How does an antibody take hold of a surface made largely of aromatic rings and short stretches of strand? Rings offer broad, greasy faces, but the hydroxyls, backbone groups and charges among them need polar partners once water is pushed aside. That was the problem posed by our target, a bacterial AraC-type arabinose-binding/dimerisation domain-containing protein. Every structure and outcome here was predicted by computer, and none came from an experiment.

The target sequence was: MLVELGKYKNLSEKDISEILMKEGFKRVYVWEDYPGSYYPEHSHEFYSAHIVLEGEIKIKTSEGEFVFRKGDRFDVEKGEIHSAKIGPKGCRYIVGEK

The starting antibody Fv was: VH: DVQLKQSGPGLVQPSQSLSITCTVSGFPLADYQIHWVRQSPGKGLEWLGVIGGENYKNYNAAFISRLTISKDNSKSQVFFKMNSLQANDTGIYYCGREAWRRIIDYWGQGTSVTVSS VL: DIQMTQTTSSLSASLGDRVTISCRASQDIYSFLNWYQQKPDGTVKLLIYYDDKLASGVPSRFSGSGSGTDYSLTISNLEQEDIATYFCQQSYSLPLTFGGGTKLEIK

Predicted structure:
Amino acid sequence: MLVELGKYKNLSEKDISEILMKEGFKRVYVWEDYPGSYYPEHSHEFYSAHIVLEGEIKIKTSEGEFVFRKGDRFDVEKGEIHSAKIGPKGCRYIVGEK
Amino acid sequence: DVQLKQSGPGLVQPSQSLSITCTVSGFPLADYQIHWVRQSPGKGLEWLGVIGGENYKNYNAAFISRLTISKDNSKSQVFFKMNSLQANDTGIYYCGREAWRRIIDYWGQGTSVTVSS
Amino acid sequence: DIQMTQTTSSLSASLGDRVTISCRASQDIYSFLNWYQQKPDGTVKLLIYYDDKLASGVPSRFSGSGSGTDYSLTISNLEQEDIATYFCQQSYSLPLTFGGGTKLEIK
């Protein structure tokens, strides 16, 4: 899992979306998860980047647990097994898929 | 196995309240979001609301004034209550479990509700 | 609110046929499009999620495709048990919204 902490904190949603499009992500969208939601272990058949705009998300992989907040990025590999726990105020983030 | 079992037939009298209990098994209710959806002859399938972790709730604006969703995690039960039923509230009411990103992967069997005048 | 439109309300086909059911969203839903099967007894099951992912236990004769605002469900080699009403649903934003349904009958 690729991790970049704080790199995007001062960038607009438009700037972040343009960065992801320039990196070759085919679909770029904003997603908002419910406060306190839990998503048990799963994987995807695509590579995805996630840049947190508001709130908090905890991601658990075989390598450990990570908490991401505004300006943080995490990328999930194809087939990478992970679970997610959404913070008490929800989490809104930009997603890029390829 | 994941199951959502709904209470029996709903209220049939106008202006009364509808109460449905959705009892879940095969997963911990505290970790999952439960949606309510109804099907009516005039409007097809309509999303009514969701209750989730940390007692998060969101209601369809058309129903917010008369709808209450609550739960008891220790009993694995979700409670649906809708007040002031009228004839156009006739339909089948479903509870459903959210899997990932608001996808409803398991549905209750439905509760048939008839509101006669 | 995102409107979901299934222009075909009913469809008749023969056993073994290939049928396609269309669904259109009023705006981009980024492939957050799910398909549900409702049997005549009222039982509802998830068939397809995230545009083209097959739900657990669903036969491979069911498939989904689409992007942006336009999506479809295809049933190949139609069987008697496929008599049902098929609903599309967007899960991108609240309120969740459903297409009007397509009732499939076997001749």
């Amino acid at each position: 899992m690729l991790v970049e902490l704080g790199k995007y904190k001062n960038l607009s949603e438009k700037d972040i979306s343009e960065i992801l499009m320039k990196e070759g992500f085919k679909r770029v969208y904003v997603w908002e998860d419910y406060p306190g939601s839990y998503y048990p272990e799963h994987s995807h058949e695509f590579y995805s980047a996630h840049i947190v705009l508001e709130g908090e998300i905890k991601i658990k992989t075989s390598e450990g647990e990570f908490v991401f907040r505004k300006g943080d990025r995490f990328d999930v590999e194809k087939g990478e097994i992970h679970s997610a726990k959404i913070g008490p105020k929800g989490c809104r983030y930009i997603v890029g898929e390829k | 196995d994941v199951q959502l079992k709904q209470s029996g037939p709903g209220l049939v009298q106008p202006s009364q309240s509808l109460s449905i209990t959705c009892t879940v098994s095969g997963f911990p209710l505290a970790d999952y979001q439960i949606h309510w959806v109804r099907q009516s002859p005039g409007k097809g399938l309509e999303w009514l609301g969701v209750i989730g972790g940390e007692n998060y709730k969101n209601y369809n604006a058309a129903f917010i004034s008369r709808l209450t969703i609550s739960k008891d995690n220790s009993k694995s039960q979700v409670f649906f209550k809708m007040n002031s039923l009228q004839a156009n509230d006739t339909g089948i009411y479903y509870c459903g479990r959210e899997a990932w990103r608001r996808i409803i992967d398991y549905w209750g069997q439905g509760t048939s509700v008839t509101v006669s005048s | 609110d995102i409107q979901m439109t299934q222009t075909t309300s009913s469809l008749s086909a023969s056993l073994g046929d290939r049928v396609t059911i269309s669904c259109r969203a009023s705006q981009d839903i980024y492939s957050f499009l799910n398909w549900y099967q409702q049997k005549p007894d009222g039982t509802v099951k998830l068939l397809i999620y995230y545009d083209d992912k097959l739900a657990s236990g669903v036969p491979s004769r069911f498939s989904g495709s689409g992007s942006g605002t336009d999506y479809s469900l295809t049933i190949s080699n139609l069987e008697q048990e496929d008599i049902a009403t098929y609903f599309c649903q967007q899960s991108y934003s609240l309120p969740l919204t459903f297409g009007g349904g397509t009732k499939l009958e076997i001749k």

Numbering ran sequentially along each chain, rather than by an antibody scheme. I will label antibody residues VH or VL, so unlabelled residues are the target's.

In the starting model, VL aromatics lay against Y29 and W31, CDR-H2 covered Y34 through G36, and CDR-H3 reached W31, Y34, Y39 and H44. Each variant was compared with the best design so far, the parent sequence.

The first variant, VH Q33L + VL F32E, underperformed in silico. Leucine stayed against Y34 and S37 but lost glutamine's hydrogen bond to S37. Glutamate hydrogen-bonded to Y29 but sat near the likewise negative E97, and VH R101 lost its bond to Y93. Either replacement could have been responsible.

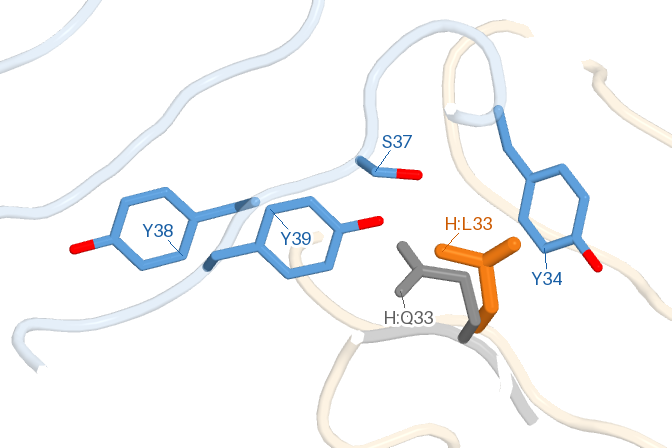
VH Q33L beside Y34, S37, Y38 and Y39, with the old side chain gray, the new one orange and target residues blue. Throughout, dashed lines are the polar contacts of just the one model drawn; the text follows the consensus of the predictions, so the two can differ.

VL F32Y + VL Y92F left the prediction about level, and the parent sequence stood. The added hydroxyl bonded to Y29, while VL position 92 lost its bond to the V30 backbone and VH R101 lost its own to Y29. Both rings rested on Y29 and W31, so the polar changes may have cancelled.

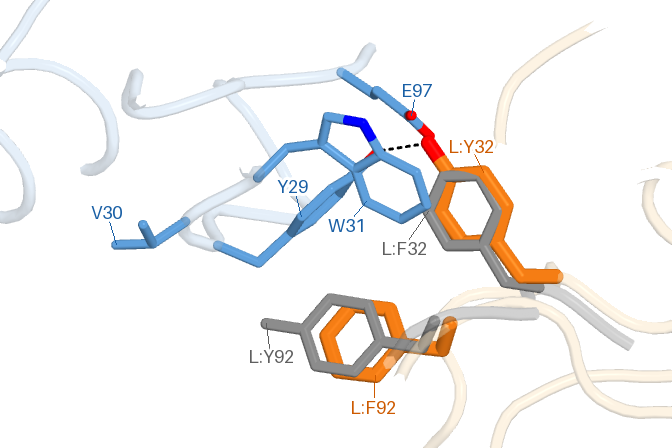
VL F32Y + VL Y92F with Y29, V30, W31 and E97.

VH R102V + VL Y50W was expected to hurt badly. The arginine had lain against W31 and Y34, bonding to Y34 and the E32 backbone, while the tyrosine had met F46 and bonded to E97. The variant could not be placed reliably on the target, leaving no new contacts to interpret.

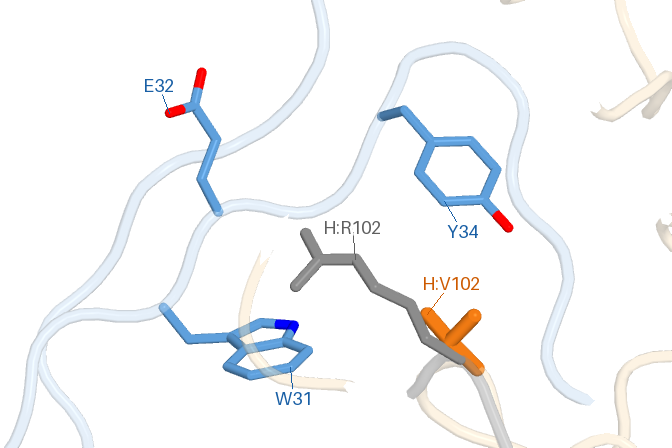
VH R102V with W31, E32 and Y34.

With VL Y30L + VL F32Y, the design underperformed in silico. Leucine kept the contact with Y29, leaned on R27 and bonded to it through its own backbone, and the new tyrosine added a bond to Y29. These contacts did not explain the decline.

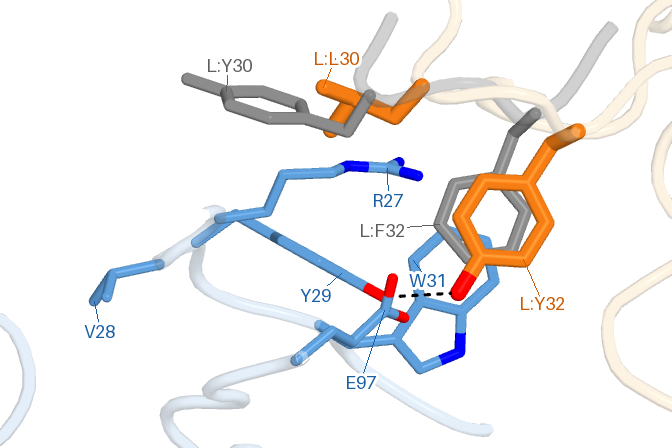
VL Y30L + VL F32Y near R27, V28, Y29, W31 and E97.

VH R101K + VL Y30R was expected to hurt. Lysine still touched W31 but lacked arginine's hydrogen bonds to Y29 and Y93. In VL, a ring resting on Y29 gave way to an arginine that only grazed R27, V28 and Y29. Positive charge near R27 may have been unwelcome, though neither replacement was tested alone.

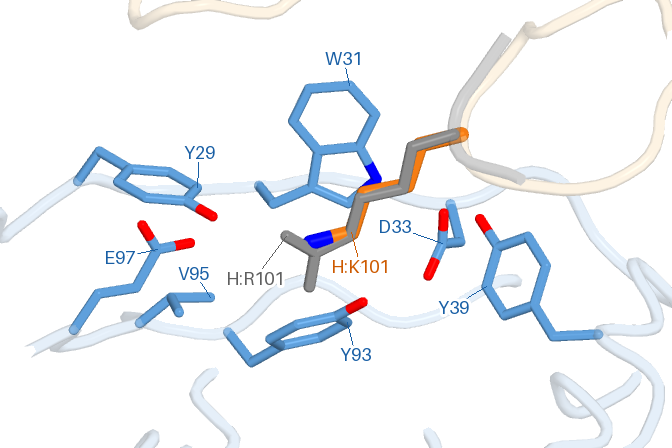
VH R101K among Y29, W31, D33, Y39 and Y93.

VH R101K + VL Y50D made little predicted difference. Lysine again lacked those bonds, and aspartate gave up the contacts with F46 and E97. However, VH E98 gained a bond to Y34 and VL Y92 settled against V30, perhaps compensating.

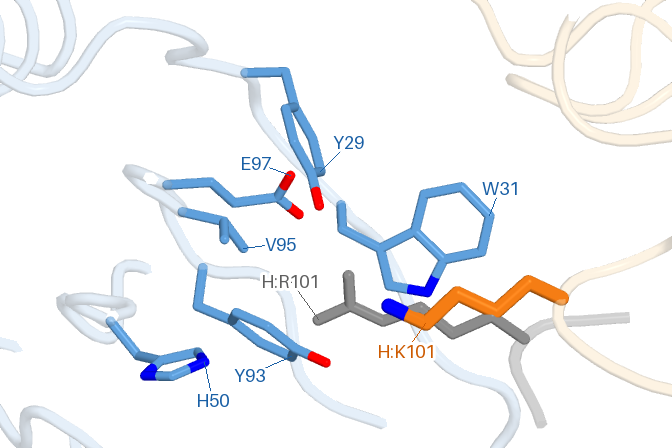
VH R101K with Y29, W31, H50, Y93, V95 and E97.

VL Y30E was expected neither to help nor to hurt. Tyrosine had rested on Y29, whereas glutamate found no lasting partner, which suggested that this ring contact was dispensable.

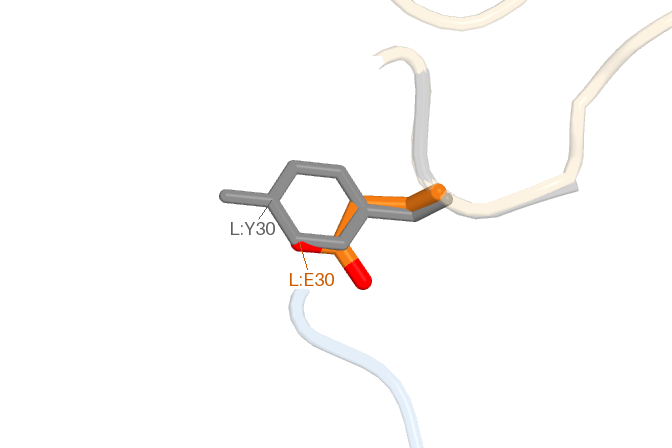
VL Y30E, with the old binder overlaid on the new pose and no target residue near enough to draw.

VL S91I roughly matched the parent sequence in silico. Serine and isoleucine both just brushed W31. Elsewhere, VH R101 traded its bond to Y29 for a salt bridge with D33 and contact with Y39, while VH W100 left H44 and VL Y50 lost its bond to E97.

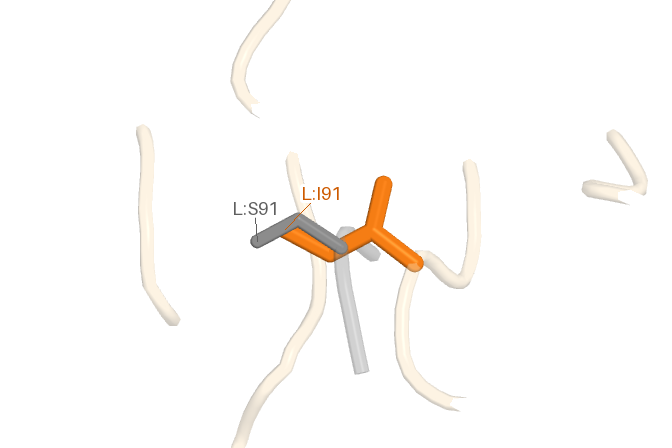
VL S91I, with no target residue close enough to show.

For VL F32P, the prediction hardly moved. Proline kept the contact with W31 but not Y29. A new bond from VL Y50 to Y29 and a salt bridge from VH R101 to E97 may have covered the loss. The starting design was still the parent sequence.

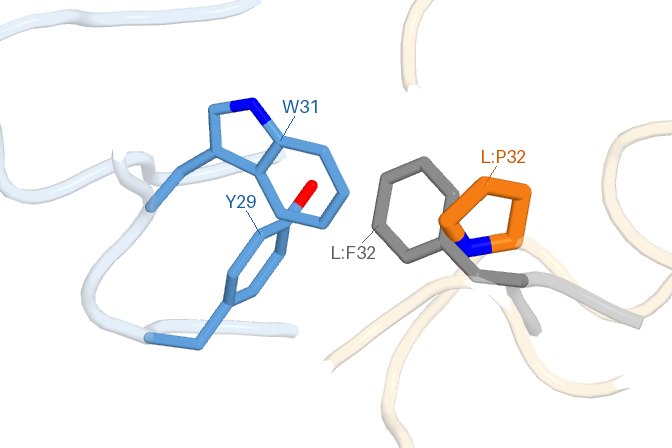
VL F32P beside Y29 and W31.

VH G53T + VL A55G outperformed the parent sequence in silico and took its place. Glycine in CDR-H2 had only skimmed P35 and G36, whereas threonine hydrogen-bonded to the backbone of G36 and Y38. A short side chain with a hydroxyl suits exposed strand backbone, since it can bond with little loss of freedom. VL position 55 made no stable contact before or after, so threonine was the likelier contributor, although it was not isolated.

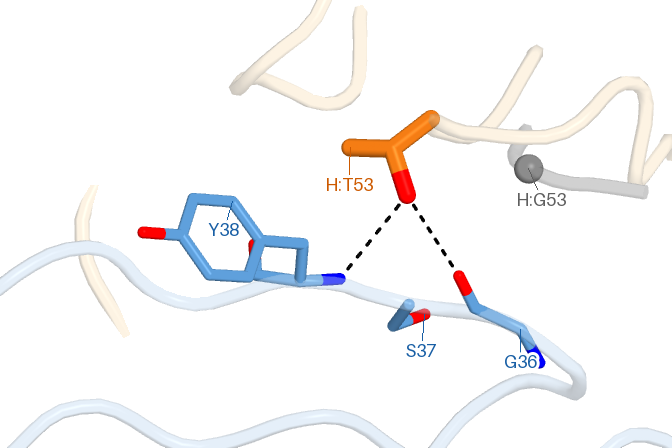
VH G53T alongside G36, S37 and Y38.

On that background, VH N58T was expected to help, and it was carried forward. Asparagine had made no lasting contact, and threonine merely grazed Y34, so the benefit was probably indirect. VH T53 gained a backbone-to-backbone bond with G36 and contact with Y38, and VH Q33 closed on S37. Meanwhile, Y34 lost its contact with VH Y56 and its bond to VH R102.

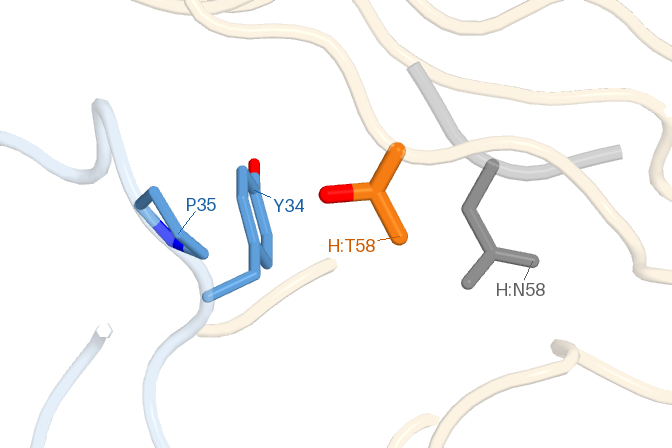
VH N58T near Y34 and P35.

At the same position, VH T58Y came out about even in silico, so threonine stayed. The ring reached Y34 and its hydroxyl bonded to the P35 backbone, while VL Y50 met E97 and VH Q33 drew away from S37. Added contacts did not guarantee a better prediction.

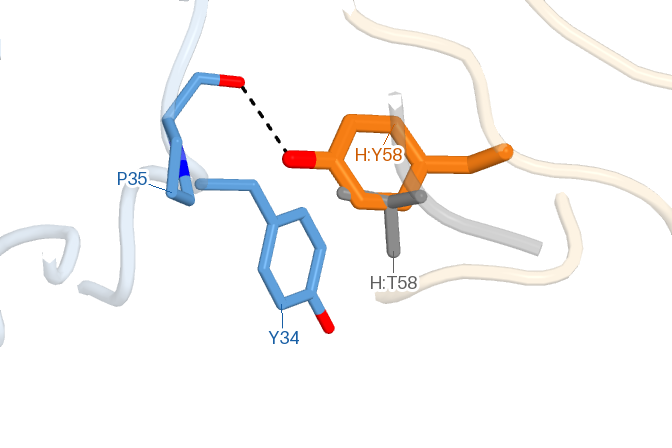
VH T58Y near Y34 and P35.

VL F32P, tried on the updated parent sequence, underperformed in silico. This time proline held neither Y29 nor W31. VH R101 lost its bond to Y93 and VL Y50 its bond to R27, although VH T53 gained contact with G36. The cost of removing this ring apparently depended on whether its neighbors compensated.

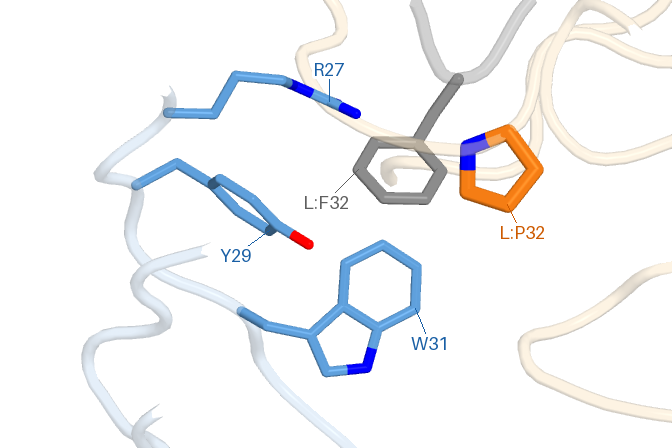
VL F32P with R27, Y29 and W31.

VH Y56F + VL S91R was predicted to change little and was not kept. Phenylalanine covered P35, G36 and P88 as tyrosine had, suggesting that the hydroxyl was unnecessary. Arginine, like serine, made only glancing contact with W31.

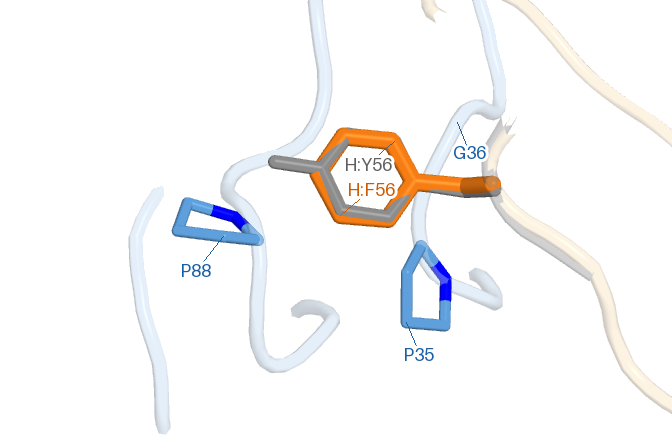
VH Y56F with P35, G36 and P88.

The single replacement VH R102F underperformed by a wide margin in silico. Phenylalanine still lay against W31 and Y34 but could not hydrogen-bond to the E32 backbone. Packing alone therefore seemed insufficient. Arginine's flat, positive tip can both donate hydrogen bonds and attract aromatic faces, and that combination probably mattered here.

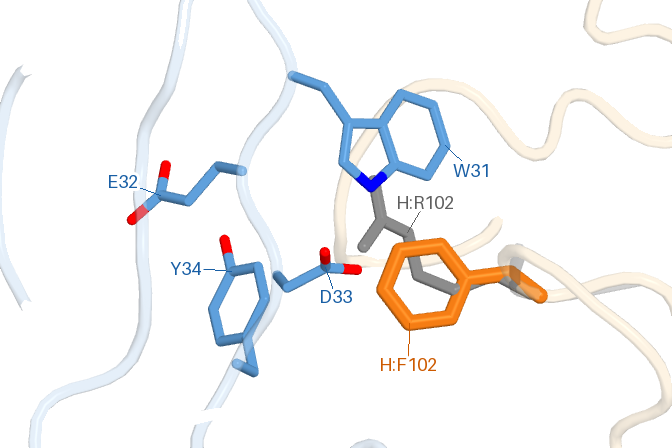
VH R102F among W31, E32, D33 and Y34.

VH G52A was expected to help, and it joined the parent sequence. Glycine had scarcely reached G36, whereas alanine fitted against both Y34 and G36. Its methyl group plausibly filled a small gap, and may also have steadied the loop.

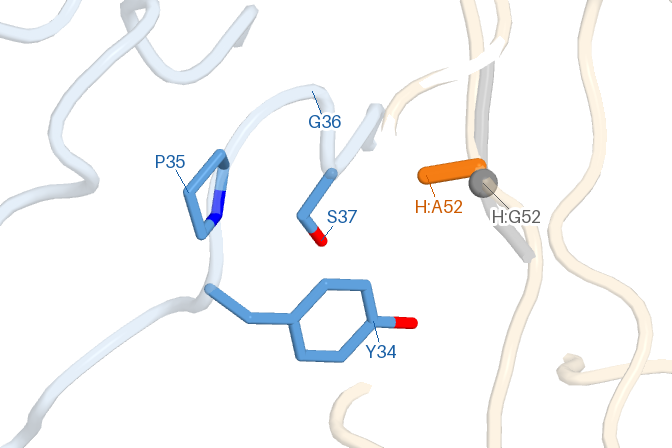
VH G52A beside Y34, P35, G36 and S37.

VH Y56D + VH R101P underperformed in silico. Aspartate stayed by P35 and G36 but lost P88, and proline kept W31 but gave up Y39 and the bonds to Y29 and Y93. VH A52 also slipped off Y34, and VH T53 lost its backbone-to-backbone bond with G36. Either replacement could have loosened the fit.

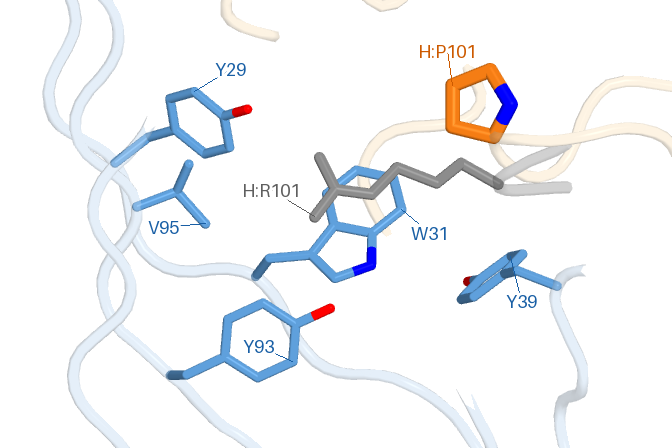
VH R101P with Y29, W31, Y39, Y93 and V95.

VH R102D + VL Y30H was expected to hurt severely. Histidine preserved tyrosine's contacts with R27 and Y29. Aspartate bonded to Y34 but lost arginine's packing against W31 and Y34 and its bond to the E32 backbone. Together with the result for VH R102F, this pointed to the missing arginine as the likely cause.

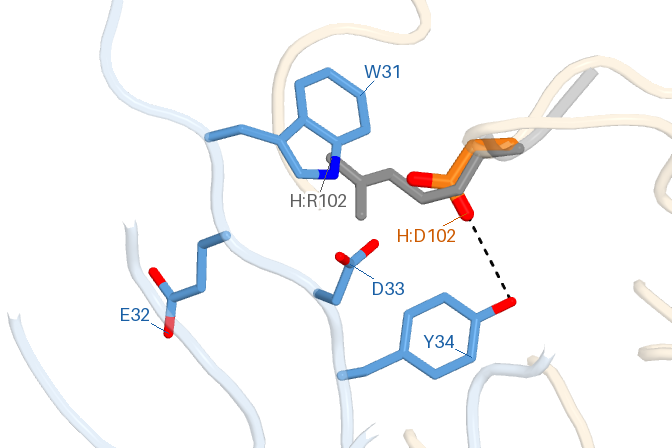
VH R102D among W31, E32, D33 and Y34.

The best design overall carried VH G52A + VH G53T + VH N58T + VL A55G. It far outperformed the starting design in silico, and its interface was predicted with confidence.

Its sequence was: VH: DVQLKQSGPGLVQPSQSLSITCTVSGFPLADYQIHWVRQSPGKGLEWLGVIATENYKTYNAAFISRLTISKDNSKSQVFFKMNSLQANDTGIYYCGREAWRRIIDYWGQGTSVTVSS VL: DIQMTQTTSSLSASLGDRVTISCRASQDIYSFLNWYQQKPDGTVKLLIYYDDKLGSGVPSRFSGSGSGTDYSLTISNLEQEDIATYFCQQSYSLPLTFGGGTKLEIK

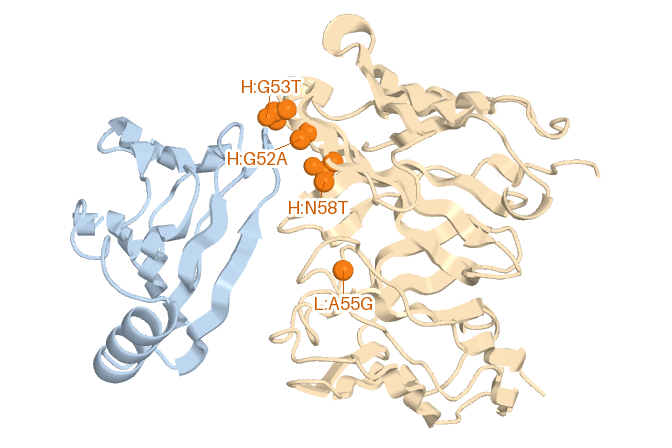
The whole final complex, with the target pale blue, the binder pale orange and side chains that differ from the start as orange spheres.

So what did this target want from a binder? Along Y34 to Y38, the predictions favored modest CDR-H2 side chains: alanine at VH 52 for close packing, threonine at VH 53 for backbone hydrogen bonds, and threonine at VH 58, where tyrosine did about as well. Either tyrosine or phenylalanine served at VH 56, against P35 and P88.

Around W31, they most clearly favored arginine at VH 102, lying against the rings while bonding to the E32 backbone. VH R101, VH W100 and the aromatics at VL 32 and VL 92 supplied much of the surrounding contact, while VL 91 tolerated quite different side chains. Above all, the predictions argued against replacing VH R102. They also cautioned against removing the ring at VL 32 and, less certainly because the replacements came in pairs, against proline at VH 101 or like charges near E97 and R27.